# Varying a minibinder against an AraC/XylS-type protein

The target was an HTH araC/xylS-type domain-containing protein from Microbulbifer sp. A4B17.

Target sequence: MDLIAINRSIPVNTDPLVEVRRIDLKICQSNNYDLVFNRIYKAIIVNLEDQNFTVGSLSKAAFLSRSQLYRNVKKNIGVSPQFLITWLRIKKGAQFLESGVDNITWISYSVGFKSSSHFSRRFRYQYGIPPSKYKCLHSTLKCII

Starting minibinder: DSLKELLKQLSNEFDNYPKSEDRKKFFNTIYAILTKAINILEKQKDKSKDEKKMLKKLKKMKEDVKEFIKEMQ

Predicted complex (target, then binder):
């Protein structure tokens, strides 16, 4: 499978799991050292679950042109603003699964996806396993511990 | 390596998910811990109802993890 062709917001990479790890680290670093990025990040977090939140609305909320937004996110994280929004939505979806929410379709819509199949594909890209299996592993771990 | 210590190790490994640089290494580590825990429980002659349930759940988790490792090949 060509990782580039499925989602234009996913960066070109030989190992998608390595890229995901690096994004988490880059967010932490950039929030501490780039005030403009911090403003962008906060705007994303506040609007994350809004299905209608777009890159256009993000630029408005962050008081940036589309060009300025794209350049800042690329400089700091190495991905598009849309990729970053999606990445954070999937992370929120994982939190729902960890808390015991078991309706994958409900989770996908609740974190701003329009399709549960798209959510599941993106989740697998980010976490390496499907959301149903992630839920199952986490649920089993809690019962054992 | 007691069962209690192995379950603690399992929990600690999940705390590093998804921060792991090598997802395959992560699941291989989980698989090894599960294998050890299952072996301890299987060697017990008189298992409680809760211990039998735990063994069944650990075996299911081991099978799921094995499948994930194959997919990452």

All structures and outcomes here were computed, with none measured in an experiment.

## The binder's three helices

The first variant, L10D in helix 1, decreased predicted affinity. Neither it nor the starting design had a reliably placed complex, so no contact could explain the drop. The starting design remained the best so far.

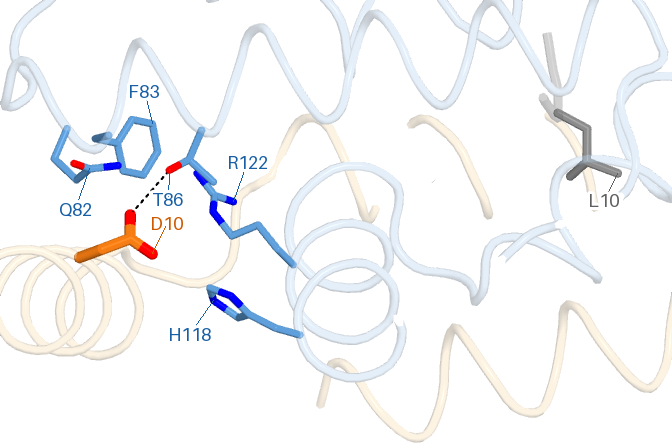
L10D near target F83, H118 and R122, with the old binder overlaid on the new pose, the old side chain gray, the new one orange and target residues blue. The close-ups each come from a single predicted structure, whose polar contacts are dashed; the text goes by what most predictions agree on, which may be fewer bonds.

Predicted affinity also fell with F68W, which enlarged an aromatic side chain in helix 3. The binder's placement stayed uncertain, leaving the cause unknown.

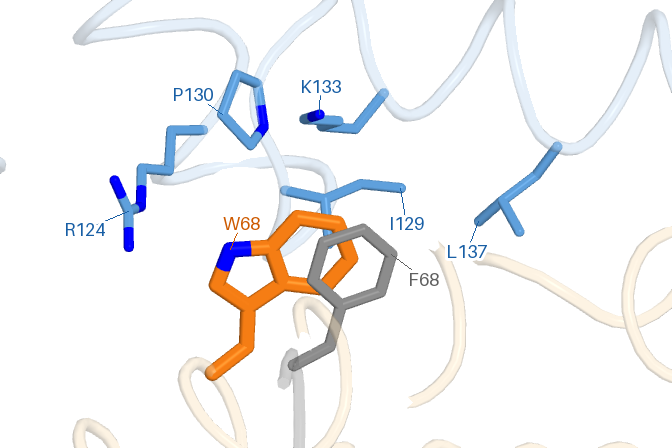
F68W beside target I129, K133 and L137.

D64A, in the same helix, lowered predicted affinity as well. It removed a negative charge, but there was still no dependable pose in which to trace the effect.

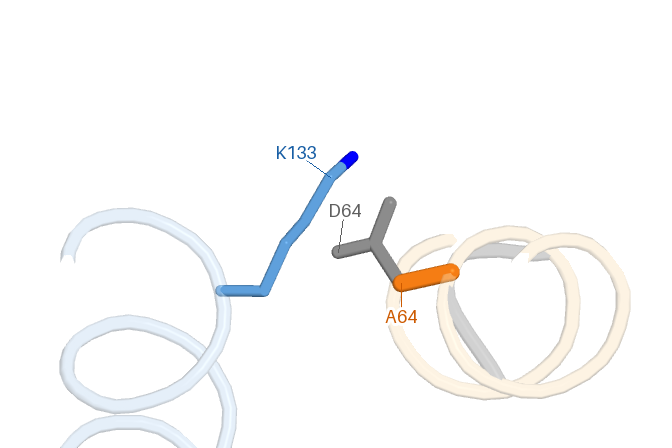
D64A near target K133, with the old binder overlaid on the new pose.

With F27W in helix 2, predicted affinity decreased again. The bulkier ring did not settle the binder's position either, and the starting design was retained.

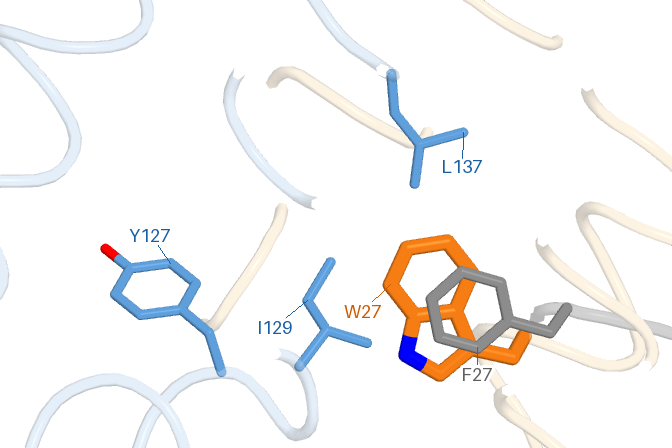
F27W beside target Y127, I129 and L137.

## The first loop and the start of helix 2

K19Y, in the loop between helices 1 and 2, greatly increased predicted affinity. The binder now took a defined position, in which Y19 only grazed target R21 and D24. Such light contact hardly explained so large a gain, though exchanging a flexible, positive lysine for a neutral ring may have suited a site near an arginine. This variant became the best design so far.

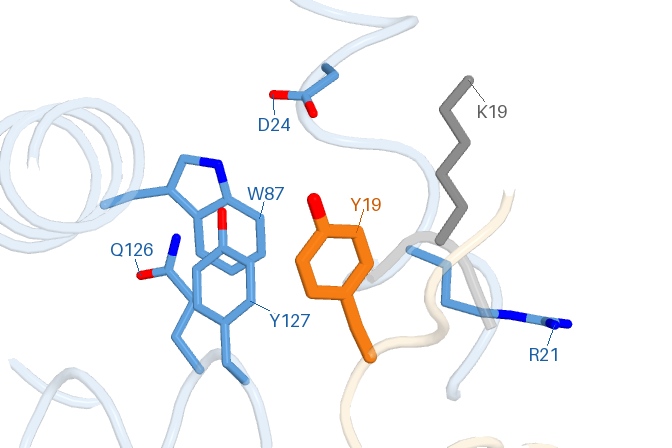
K19Y among target R21, D24, W87, Q126 and Y127, with the old binder overlaid on the new pose.

Adding E21P, at the start of helix 2, raised predicted affinity further. The glutamate had brushed target L17, and the proline lay just as lightly against target D15 and R21. Elsewhere, binder M61 gained packing against target I144, while binder D64 lost a salt bridge to target K133. Proline is often comfortable in the first turn of a helix, so it may have helped by steadying the backbone. Both K19Y and E21P were carried forward.

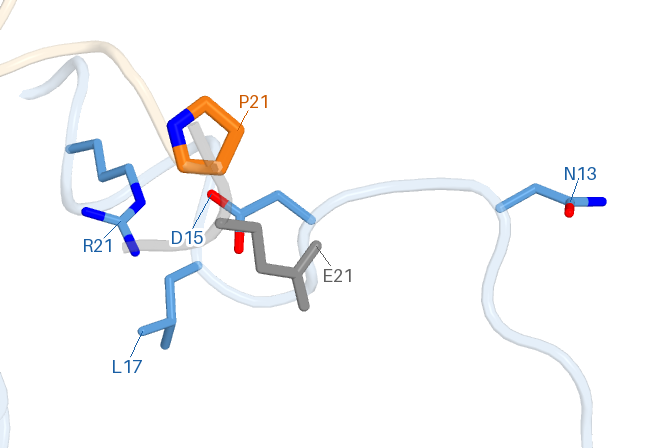
E21P near target D15, L17 and R21.

## Around the target's C-terminal helix

F14Y, in helix 1, caused a large decrease in predicted affinity. Binder F14 had rested against target L137, H138 and L141, and with tyrosine the complex could no longer be placed reliably. The only addition was a hydroxyl, which may have lacked room or a hydrogen-bond partner on this mostly nonpolar surface. The mutation was discarded.

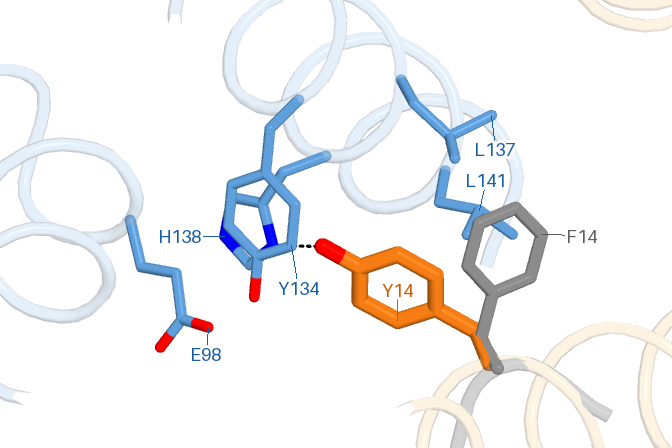
F14Y beside target Y134, L137, H138 and L141.

Predicted affinity dropped steeply with M61A in helix 3. The methionine had stretched across target L137, T140, L141 and I144, and the alanine variant had no dependable pose. A lone methyl group probably could not cover that hydrophobic patch, so M61 stayed.

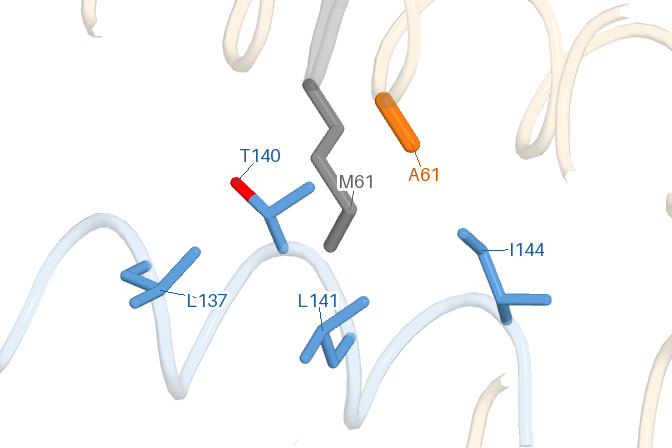
M61A facing target L137, T140, L141 and I144.

S20A, in the first loop, also brought a large fall in predicted affinity and was set aside. The serine had only skimmed target R21, and the alanine skimmed target L17 instead. The clearer losses lay elsewhere: binder Y17 no longer packed against target Y127, nor binder M61 against target L137. A serine just before a helix can cap it through its hydroxyl, so removing that group may have disturbed the loop and shifted the whole binder.

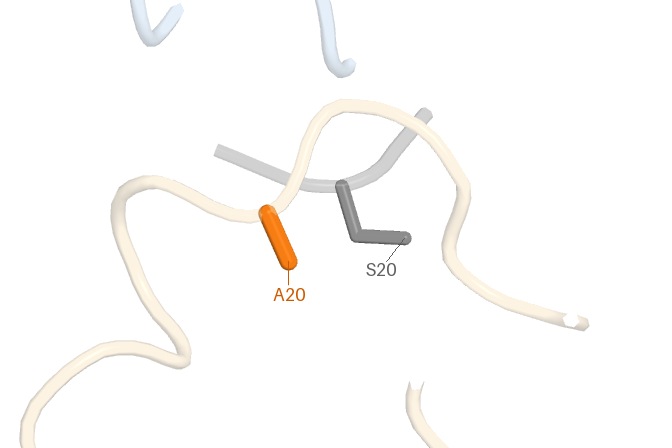
S20A, with no target residue close enough to be drawn.

Even the conservative L10I, in helix 1, sharply decreased predicted affinity. Leucine had packed against target L141, which isoleucine scarcely reached. Binder L7 gained contact with target I144, but binder K57 lost its packing there and M61 lost its packing on target L141. Isoleucine branches closer to the backbone, and that difference in shape may have unsettled the neighbouring side chains. L10 was kept.

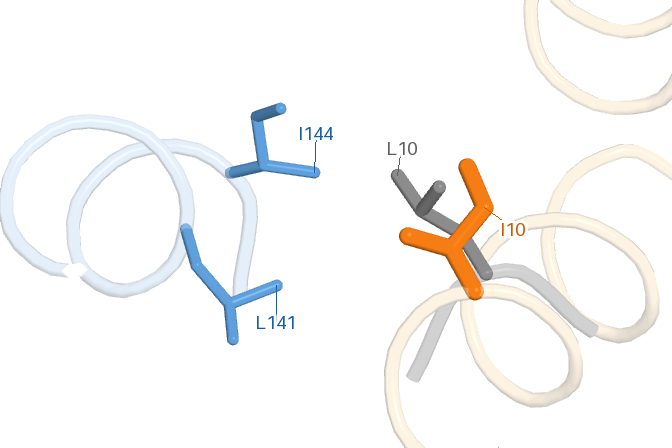
L10I near target L141 and I144.

## Around target Y127 and I129

The next variant combined R23I and F27L in helix 2 with V65I in helix 3, and predicted affinity fell heavily. Binder R23 had packed against target Y127 and hydrogen-bonded to the backbone of target Q126 and Y127, although it sat near the like charge of target R21. Binder F27 had covered target I129 and L137, while V65 made only glancing contact with L137. The variant had no reliable pose. Losing the hydrogen bonds or the ring could have mattered, but the effects could not be separated, and none of the mutations was kept.

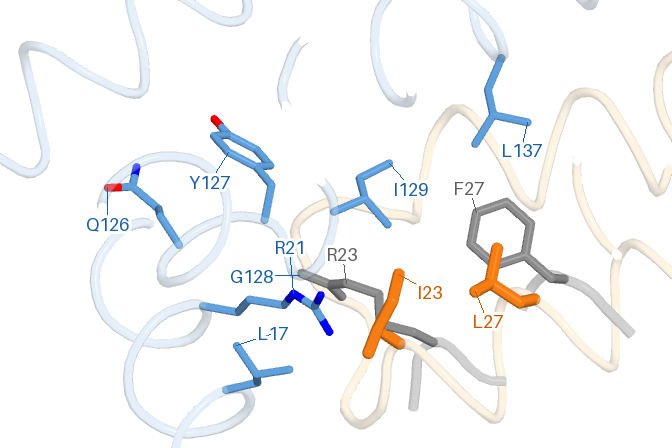
R23I and F27L near target R21, Q126, Y127, I129 and L137.

A large decrease in predicted affinity followed Y17F and Y19F in the first loop, made together with E71L in helix 3. Binder F17 still packed against target Y127 and Y134 but lacked the tyrosine's hydrogen bond to the Y127 backbone. The ring at binder position 19 moved from target L25 to D24, and L71 merely brushed target R124, where glutamate had formed a salt bridge. Each mutation removed a polar group, suggesting that nonpolar contact alone was not enough, though none could be singled out. The best design so far was unchanged.

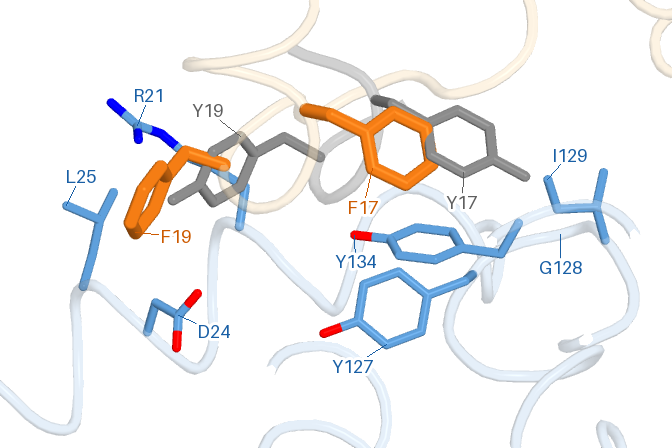
Y17F and Y19F near target D24, L25, Y127 and Y134.

Y17F, P21E and M61A together decreased predicted affinity by a wide margin. The variant gave up the hydroxyl that reached the backbone of target Y127, the proline opening helix 2 and the methionine spanning target L137 to I144, and its placement became uncertain. M61A had been very costly alone and P21E undid an earlier gain, so this discarded variant said little about Y17F itself.

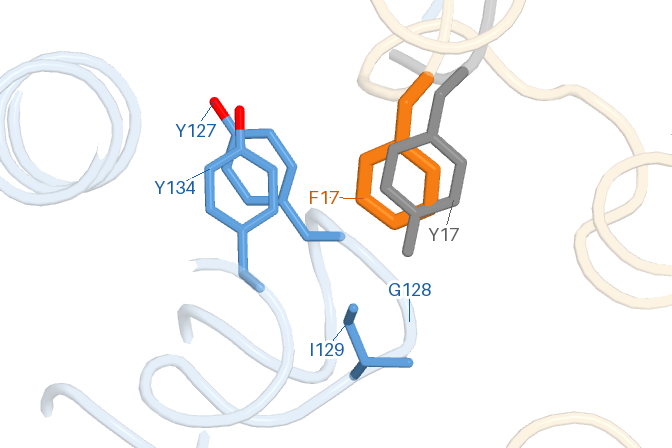
Y17F beside target Y127, G128, I129 and Y134.

When F14D, P21K and F68D were introduced in helices 1, 2 and 3, predicted affinity plunged. Binder F14 had lain on target L137, H138 and L141, and binder F68 on target I129, K133 and L137, whereas P21 had made only light contacts. No trustworthy pose remained. Placing small, charged aspartates against a largely hydrophobic surface was a plausible cause, although losing the proline may also have contributed. None of these mutations was carried forward.

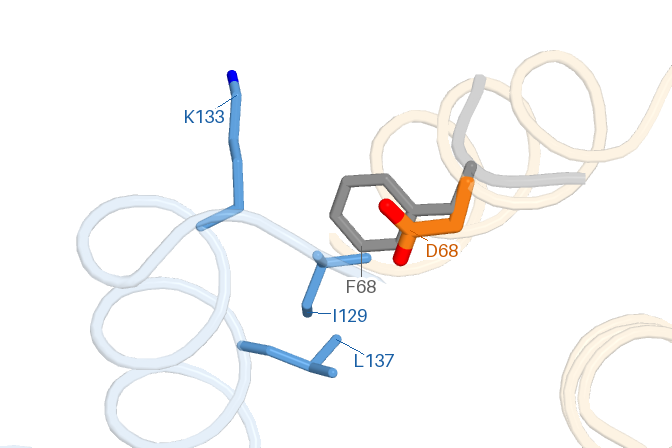
F68D near target I129, K133 and L137, with the variant overlaid on the earlier design's pose.

On its own, Y17R in the first loop greatly lowered predicted affinity. The tyrosine had both packed against target Y127 and Y134 and hydrogen-bonded to the Y127 backbone, and with arginine the binder lost its defined position. Arginine can donate hydrogen bonds, but its flexible, charged chain was probably a poor substitute for a ring among aromatic neighbours. Y17 was retained.

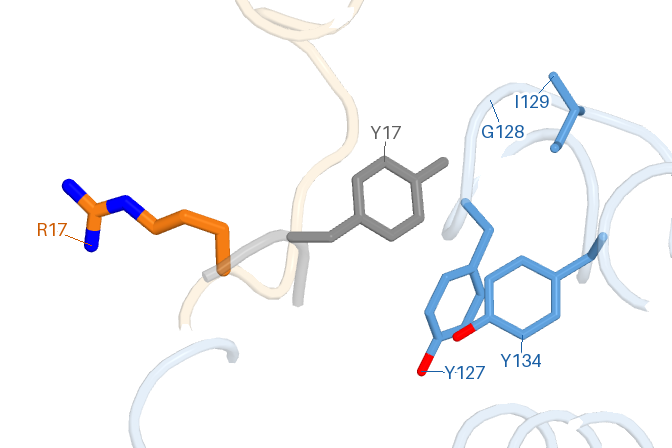
Y17R near target Y127, G128, I129 and Y134, with the variant overlaid on the earlier design's pose.

R23T in helix 2, combined with K53R and K57Y in helix 3, produced a large increase in predicted affinity. Binder T23 packed against target G128, giving up the arginine's backbone hydrogen bonds and Y127 contact but also removing a positive charge from beside target R21. Binder Y57 kept the lysine's contacts with target C143 and I144 and added T140, while binder position 53 made no lasting contact before or after. Binder Y19 also gained packing against target D24, Q126 and Y127.

Less repulsion, more room for Y19 and broader coverage by Y57 were all plausible reasons, but no variant isolated these mutations. Nor could removing R23 be assumed sufficient, since the variant containing R23I had fared poorly. All three mutations were kept.

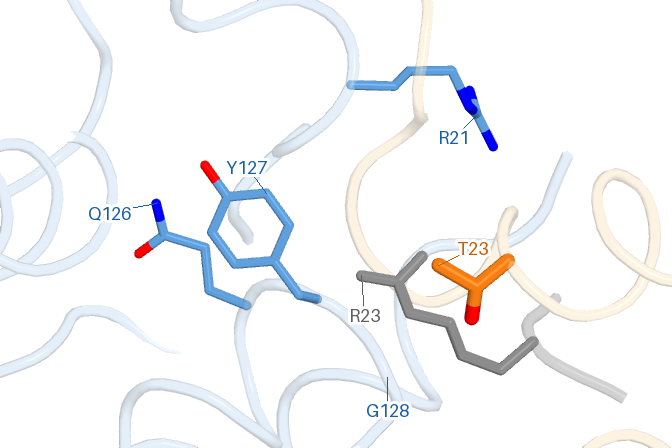
R23T beside target R21, Q126, Y127 and G128.

## The whole interface

The best design overall carried K19Y, E21P, R23T, K53R and K57Y. Its predicted affinity was far above that of the start, and its interface was modelled with confidence.

Final minibinder: DSLKELLKQLSNEFDNYPYSPDTKKFFNTIYAILTKAINILEKQKDKSKDEKRMLKYLKKMKEDVKEFIKEMQ

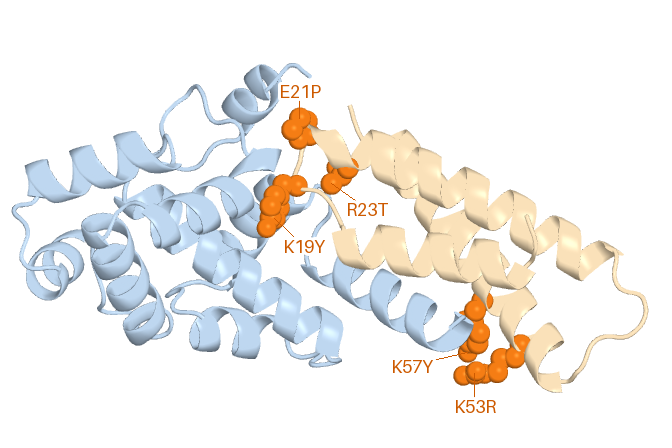
The final complex, with the target pale blue, the binder pale orange and the side chains that differ from the start as orange spheres.

The predictions favored large nonpolar side chains over the target surface formed by I129, L137, L141 and I144. Binder L10, F14, F27, L58, M61 and F68 covered it, with Y57 extending onto target T140 and C143. Single mutations supported leucine at position 10, an unhydroxylated ring at 14 and a long side chain at 61 most directly.

In the first loop, the predictions favored tyrosines that could both pack and hydrogen-bond. Binder Y17 lay against target Y127 and Y134 and bonded to the Y127 backbone, while Y19 lay against target W87, Q126 and Y127 and bonded to D24. Serine at binder position 20, whose backbone paired with that of target Q126, and proline at 21 seemed to hold this region in shape. The small T23 sat against target G128, and binder D22 and E71 formed salt bridges with target R21 and K133, though these contacts were not tested individually.

The predictions argued against shrinking M61, branching position 10 near the backbone, adding a hydroxyl at 14, removing the one at 20 or replacing the ring at 17 with arginine. On weaker evidence from combined mutations, they also disfavored charges on the hydrophobic patch, a positive side chain close to target R21 and stripping the loop tyrosines of their hydroxyls.